User: How does this nanobody sit on its target, the protein component of ribonuclease P from Leptospirillum?

Target: MKAIPLSRSQIQSLIESPGIKFVCPSFVLLCRLSPEQRLSILVGKKLGKAVNRNRIRRRLRESFRQTDGFPSGEYALMGRSPSLTVPFETLLEQMGDACRTLNRMKA

Starting design: EVQLVESGGGLVQAGGSLRLSCVASGITDDLNFMAWYRQPPGNERDWVATILEDDLFEADSVKGRFTVSRDNAKNTLYLQMNSLEPEDTATYYCWDLIEDIWGQGTLVTVSS

Co-folded model of the target and the binder:
């Protein structure tokens, strides 16, 4: 199932009043719980050329997809420089930590 | 240690312009995820604008009047404020979303 991206207005609303923020070396995750599942991945141009930025997007999207337990909600994933180079298993660990943290905070 | 220092505040007449600076020092990211907030006298901090990569998001009250930019060679974030009104009077803070740190603020006073 493909995640539907956030609209520009949804991104603005999320950064103005985020519900949950999780920070780790490879990314930042903003989340607001919602019946709708939406995901946008933001990678700054300073993180590299287009091919590298697309690789970061794919790695972050896949690690999110592989992590079971994210509740329905609006998610913004913001790439940081280590997301290009760390082993994929490291991304999975960090994404799992984000998921566990988010679930503790909503409970 | 990362620190943020705002400067450029001062007294300006309504309709005028002012540019604030936020200089980052220490180990910093590329200023890709930065925000400006302001605290009017006697009130809570209000969100002003956020830059995510190259996308600018602004509060409705400042839309079209304020612009955010960066100079990465100087590790500096700017807030260009145009068409200032007395309601813009506040202490302005920059915030690094990644490091979750705030500057100490710079006061802007807009006289009528």
């Amino acid at each position: 199932m493909k995640a539907i991206p956030l609209s520009r207005s949804q991104i603005q609303s999320l950064i103005e009043s985020p519900g949950i923020k999780f920070v780790c070396p490879s990314f930042v995750l903003l989340c607001r719980l919602s019946p709708e599942q939406r995901l946008s991945i933001l990678v700054g141009k300073k993180l590299g050329k287009a091919v590298n930025r697309n690789r970061i997007r794919r790695r972050l999207r896949e690690s999110f997809r592989q992590t079971d337990g994210f509740p329905s909600g609006e998610y913004a994933l913001m790439g940081r420089s280590p997301s290009l180079t760390v082993p994929f298993e490291t991304l999975l660990e960090q994404m799992g930590d984000a998921c566990r943290t988010l679930n503790r905070m909503k409970a | 240690e990362v620190q943020l220092v705002e400067s450029g505040g001062g007294l300006v007449q309504a309709g005028g312009s002012l540019r604030l600076s936020c200089v980052a020092s220490g180990i910093t990211d590329d200023l890709n995820f930065m925000a400006w907030y302001r605290q009017p006298p006697g009130n809570e901090r209000d969100w002003v604008a956020t830059i995510l990569e190259d996308d600018l998001f602004e509060a409705d009250s400042v839309k079209g009047r304020f612009t955010v930019s960066r100079d990465n060679a100087k590790n500096t974030l700017y807030l260009q404020m145009n068409s200032l009104e007395p309601e813009d009077t506040a202490t302005y803070y920059c915030w690094d979303l990644i490091e979750d740190i705030w500057g100490q603020g710079t006061l802007v006073t807009v006289s009528s």

Model: Every structure and binding verdict here is computed rather than measured. Numbering runs sequentially along each chain, not by an antibody scheme.

The binder's CDR2 spans a target helix, from R8 to I15, and the stretch from L42 to K45. Binder F33 and I98 lie on the target's strand residues M78 and V28, while acidic side chains pair with target R8, K21, K45 and R80.

User: The first round is F57N. Binder F57 rests on target R8, I11, Q12 and I15. True or false: this boosts affinity.

Model: False; predicted affinity stays about level, so the starting design remains the running best. N57 touches only R8, and the contacts don't explain why losing the ring costs so little.

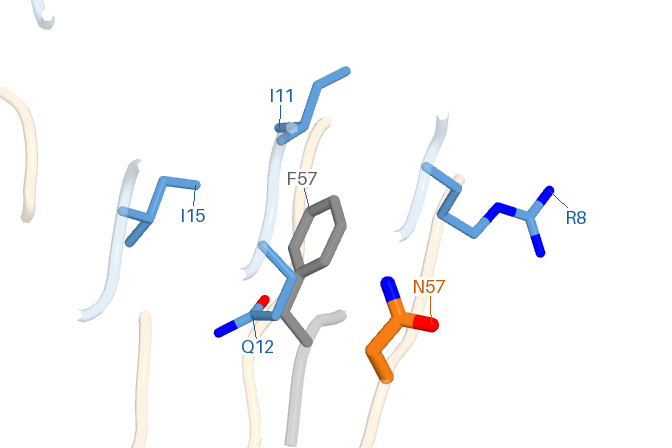
F57N beside target R8, I11, Q12 and I15, with the old side chain gray, the new one orange and the target's residues blue. Throughout, dashed lines are the polar contacts of just the one model drawn; the text counts only contacts that most of the models share.

User: Binder E53 lies against target L42, V43 and G44, hydrogen-bonding to the backbone of the last two. Would E53L be a step backward?

Model: No, a large predicted step forward, and the new running best. L53 keeps those neighbours and adds target M78. The hydrogen bonds go, as do salt bridges from binder D54 and D55, but this greasy patch probably prefers leucine to a partly buried charge.

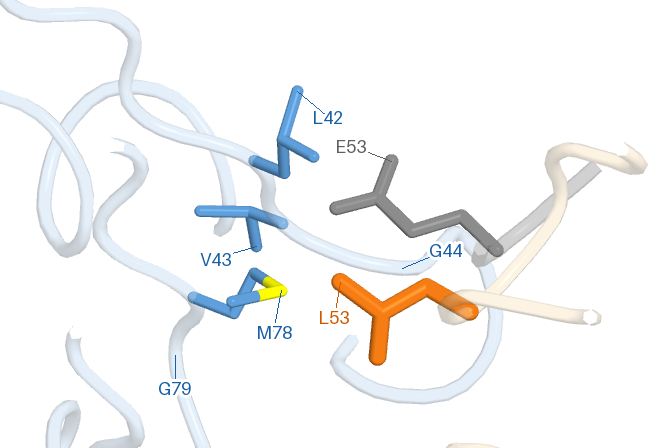
E53L with target L42, V43, G44 and M78.

User: Say what L53V does to the interaction, given leucine's hold on target L42, V43, G44 and M78.

Model: It loosens the modelled interaction, so L53 stays. V53 reaches only G44, suggesting that the shorter side chain fills the patch less well.

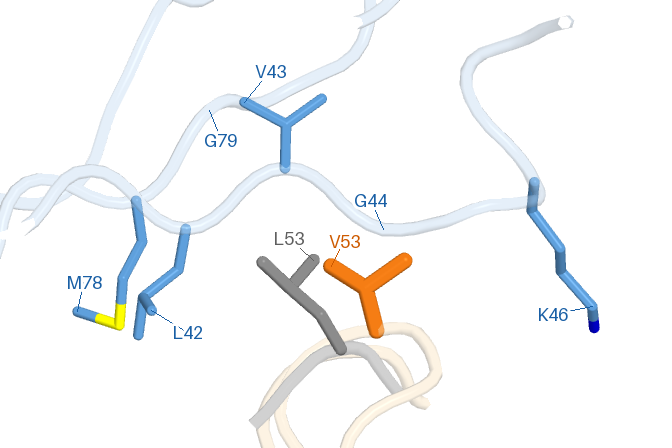
L53V near target L42, V43, G44 and M78.

User: Binder L56 hydrogen-bonds through its backbone to target R8, and F57 covers the helix. True or false: L56F with F57L raises affinity.

Model: False; computed affinity goes down, and neither change is kept. The backbone bond survives, but L57 misses target I11 and I15. Since F57N shed those harmlessly, the cause may be F56 or shifts elsewhere, such as binder L53 leaving target M78.

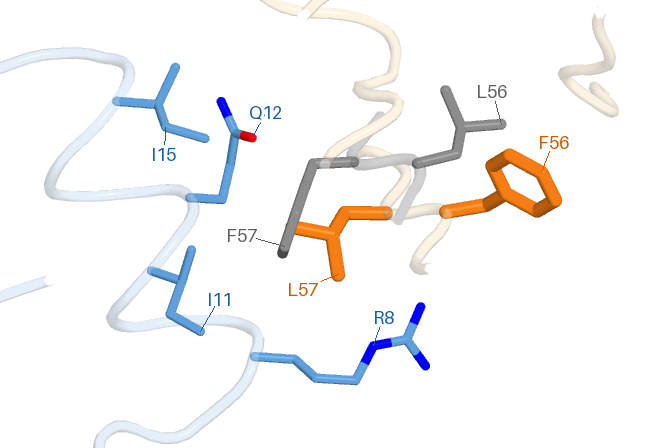
L56F and F57L by target R8, I11, Q12 and I15.

User: Binder D54 touches target G44 and K45, bonding to the latter's backbone. Would D54H, plus F57A at the helix, be a setback?

Model: Yes, predicted binding worsens sharply, and the pair is dropped. The variant cannot be placed reliably on the target, so there are no contacts to explain the loss.

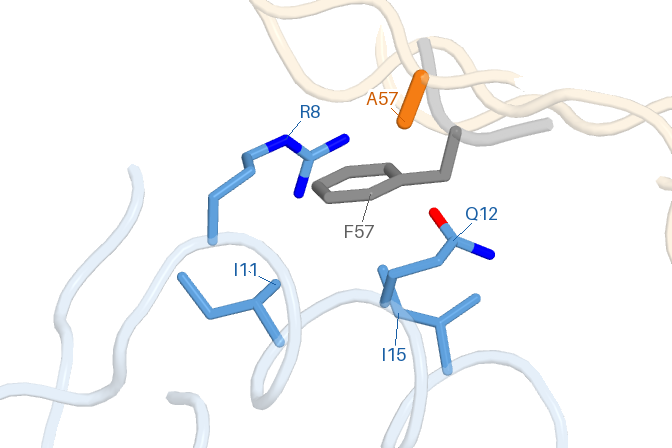
F57A with target R8, I11, Q12 and I15.

User: Binder L53 sits in its patch, and I98 now touches target V23 and R80. What do L53Q and I98L do to the interaction?

Model: They are predicted to loosen it greatly, so the running best stands. Q53 bonds to the backbone of target G44 and G79 but leaves L42, V43 and M78, while L98 retains only V23. A polar residue probably suits the patch poorly, though either change could contribute.

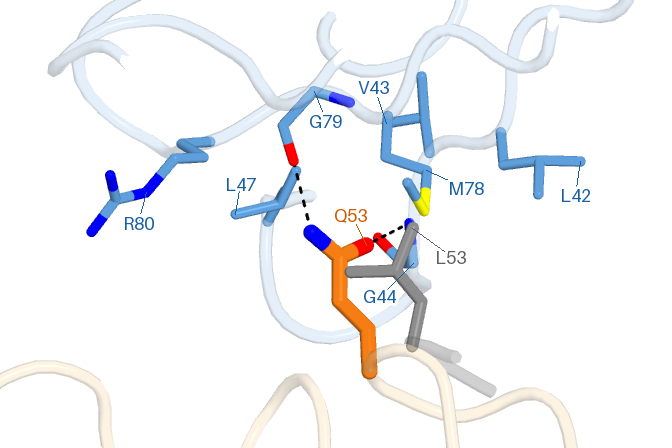
L53Q among target L42, V43, G44, L47, M78 and G79.

User: Binder F33 contacts target V28, M78 and R80. True or false: F33E, with L53V in the neighbouring patch, improves affinity.

Model: False; expected affinity falls steeply, and both are discarded. V53 keeps leucine's contacts this time, but E33 only grazes M78. The loss exceeds that of L53V alone, suggesting that charge is unwelcome on these hydrophobic strands.

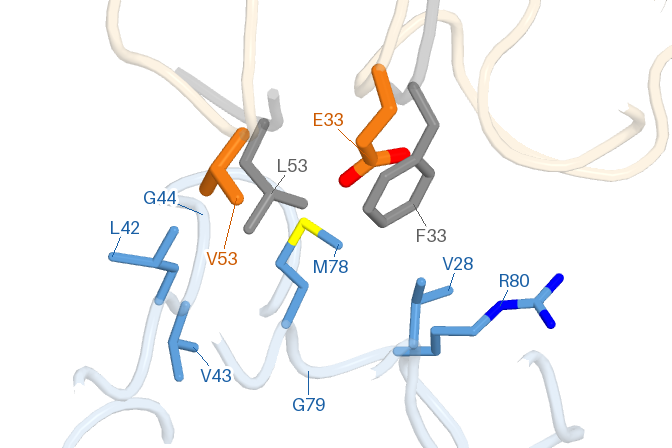
F33E and L53V with target V28, L42, M78 and R80.

User: Would F33M and L97Y be a step backward? Binder F33 has those same partners, and L97 leans on target K21, with a backbone hydrogen bond to it.

Model: No, a step forward in the predictions, and both join the running best. M33 lies across target V28, L30 and M78. Y97 keeps the K21 bond, touches target I15 and P18, and bonds to the I15 backbone. Binder D100 also regains its salt bridge to K21. Methionine's flexibility and tyrosine's reach may both help, but their shares can't be separated.

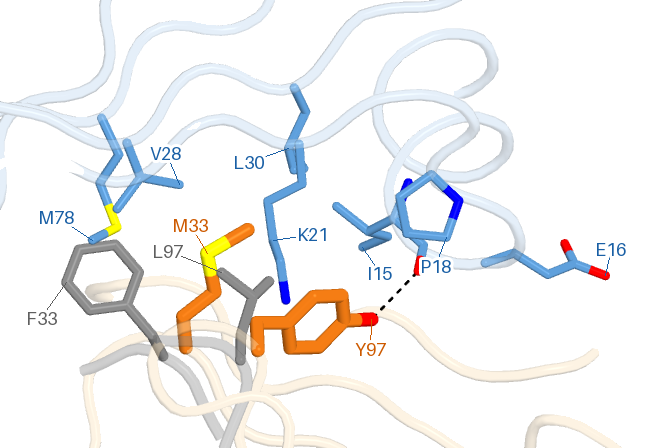
F33M and L97Y with target I15, P18, K21, V28, L30 and M78.

User: Binder L52 touches target L42, and D54 holds the target's K45 backbone. Say what L52M with D54F does.

Model: The computed interaction loosens greatly, so neither is kept. M52 trades L42 for target I15 and M78, and F54 rests on G44 and K45 without the hydrogen bond. Losing that polar anchor may be part of the cost.

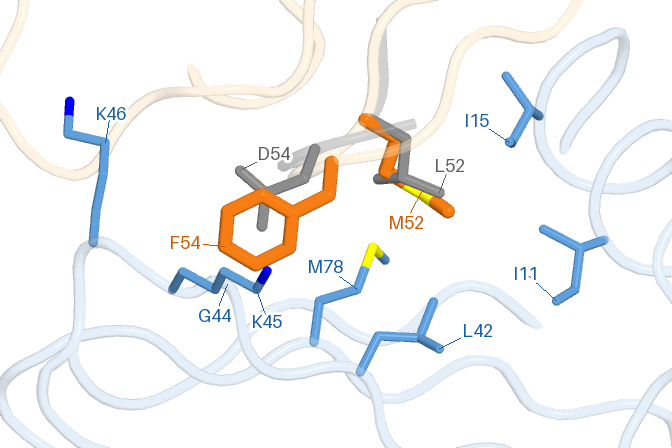
L52M and D54F near target I15, L42, G44, K45 and M78.

User: True or false: D54Q and F57D, replacing that K45 partner and the ring on the helix, increase affinity.

Model: False; predicted affinity drops a long way, leaving the running best unchanged. No dependable bound arrangement emerges, so a penalty for charge beside target I11 and I15 is only a guess.

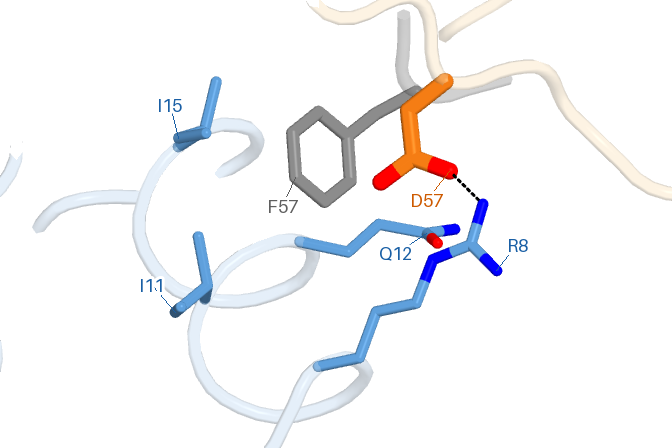
F57D beside target R8, I11, Q12 and I15.

User: Would L52R and F57P, at the contacts with target L42 and the helix, set the binder back?

Model: Yes, binding is expected to be much worse, and both are dropped. The binder's placement is uncertain. Arginine may be too polar here, or proline may distort CDR2.

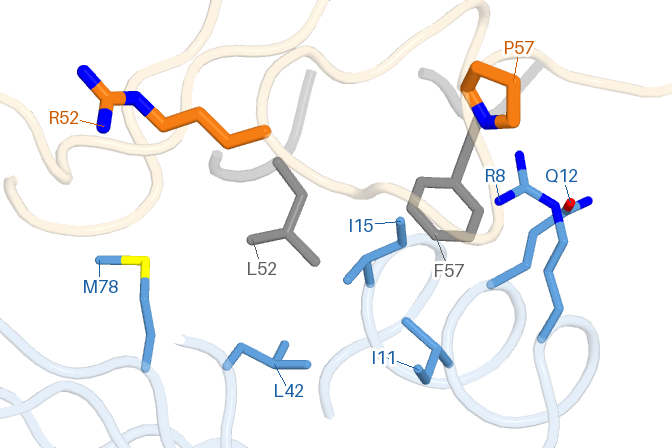
L52R and F57P, laid onto the earlier design's pose, with target R8, I11, Q12, I15, L42 and M78.

User: Binder L56 still bonds to target R8, and F57 meets R8, I11, Q12 and I15. Say what L56I with F57Y does.

Model: It tightens the predicted interaction and becomes the running best. Both positions keep the same partners, so contacts don't explain the gain. Tyrosine's hydroxyl might suit the helix's polar edge, or isoleucine might steady the backbone.

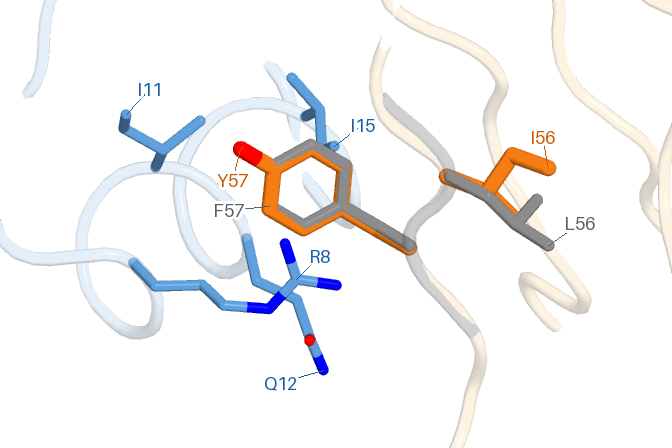
L56I and F57Y against target R8, I11, Q12 and I15.

User: With binder L52 on target L42 and Y57 on the helix, true or false: L52I plus Y57F boosts affinity.

Model: False; modelled affinity declines, so L52 and Y57 stay. F57 keeps the helix contacts, and I52 even adds target M78. The missing hydroxyl or isoleucine's different branching could be responsible.

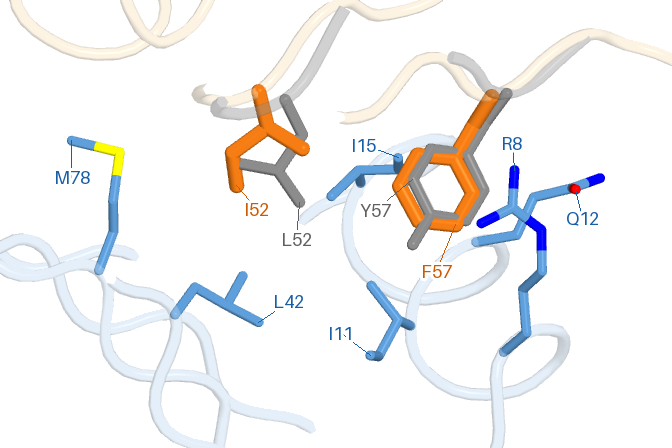
L52I and Y57F with target R8, I11, Q12, I15, L42 and M78.

User: Binder D100 forms a salt bridge with target K21. Is D100S a step backward?

Model: Yes, predicted binding worsens, and D100 is retained. Serine still hydrogen-bonds to K21, so this lone change suggests that the charge itself matters.

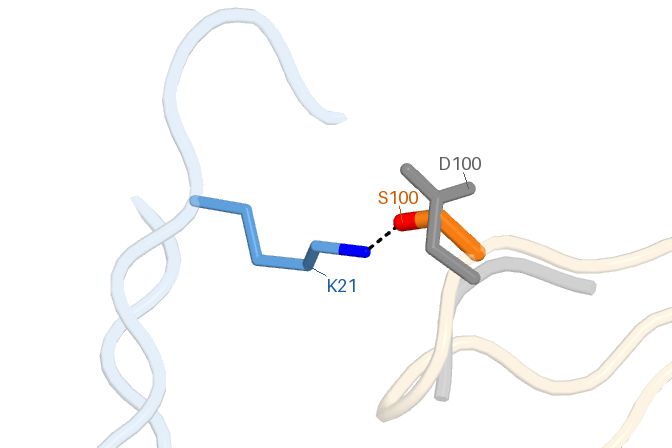
D100S beside target K21.

User: What do L53Y and D100E do, at the hydrophobic patch and that K21 bridge?

Model: They loosen the modelled interaction severely, and the running best stands. E100 preserves the bridge, while Y53 bonds to the target's G79 backbone but loses L42 and V43. The ring may be too bulky, although E100 could share the blame.

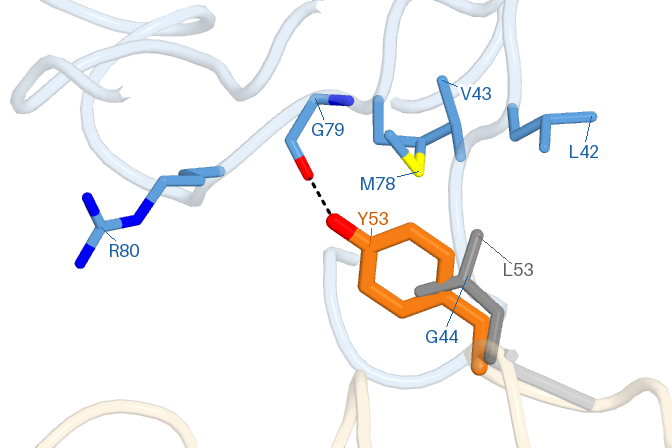
L53Y among target L42, V43, G44, M78 and G79.

User: Binder Y97 engages target I15, P18 and K21, and I98 now touches target V28. True or false: Y97G with I98L raises affinity.

Model: False; computed affinity falls heavily, and neither is adopted. G97 keeps only the backbone bond to K21. L98 touches target V28 and M78, both of which binder M33 loses. Removing the ring and disturbing M33 are both plausible costs.

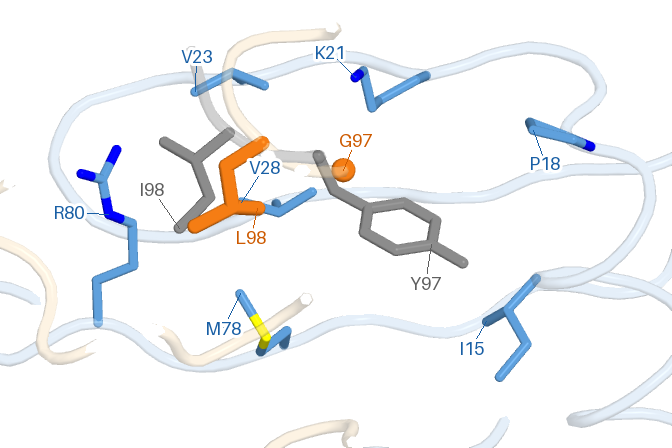
Y97G and I98L with target I15, P18, K21, V28 and M78.

User: Which design comes out best, and what does this target want?

Model: The best carries F33M, E53L, L56I, F57Y and L97Y. It is predicted to bind far better than the start, with a confidently modelled interface.

Final design: EVQLVESGGGLVQAGGSLRLSCVASGITDDLNMMAWYRQPPGNERDWVATILLDDIYEADSVKGRFTVSRDNAKNTLYLQMNSLEPEDTATYYCWDYIEDIWGQGTLVTVSS

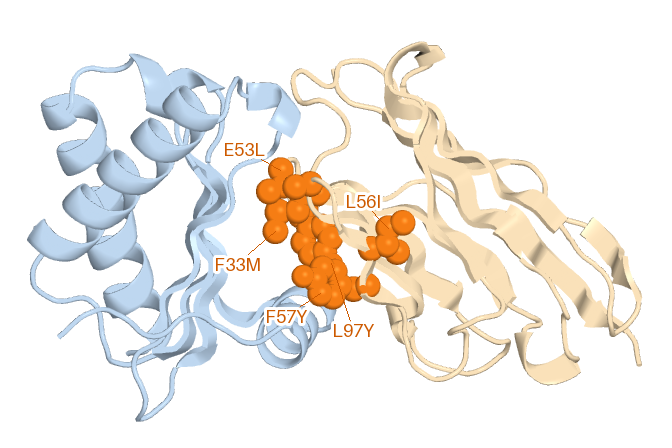
The whole final complex, target pale blue and binder pale orange, with side chains that differ from the start as orange spheres.

The predictions most clearly favor leucine at binder position 53, against target L42, V43, G44 and M78, and a negative charge at 100, facing target K21. They also favor M33 on the hydrophobic strands together with Y97 against target I15 and P18, and I56 together with Y57 along the helix, though these gains come only in pairs. Binder L52, D54 and I98 look worth keeping, with the same caution.

They disfavor glutamate or valine at 53 and serine at 100. Paired changes also warn against glutamine or tyrosine at 53, an acid at 33, glycine at 97, and leucine, alanine, aspartate or proline at 57, even though asparagine is tolerated there in the starting design.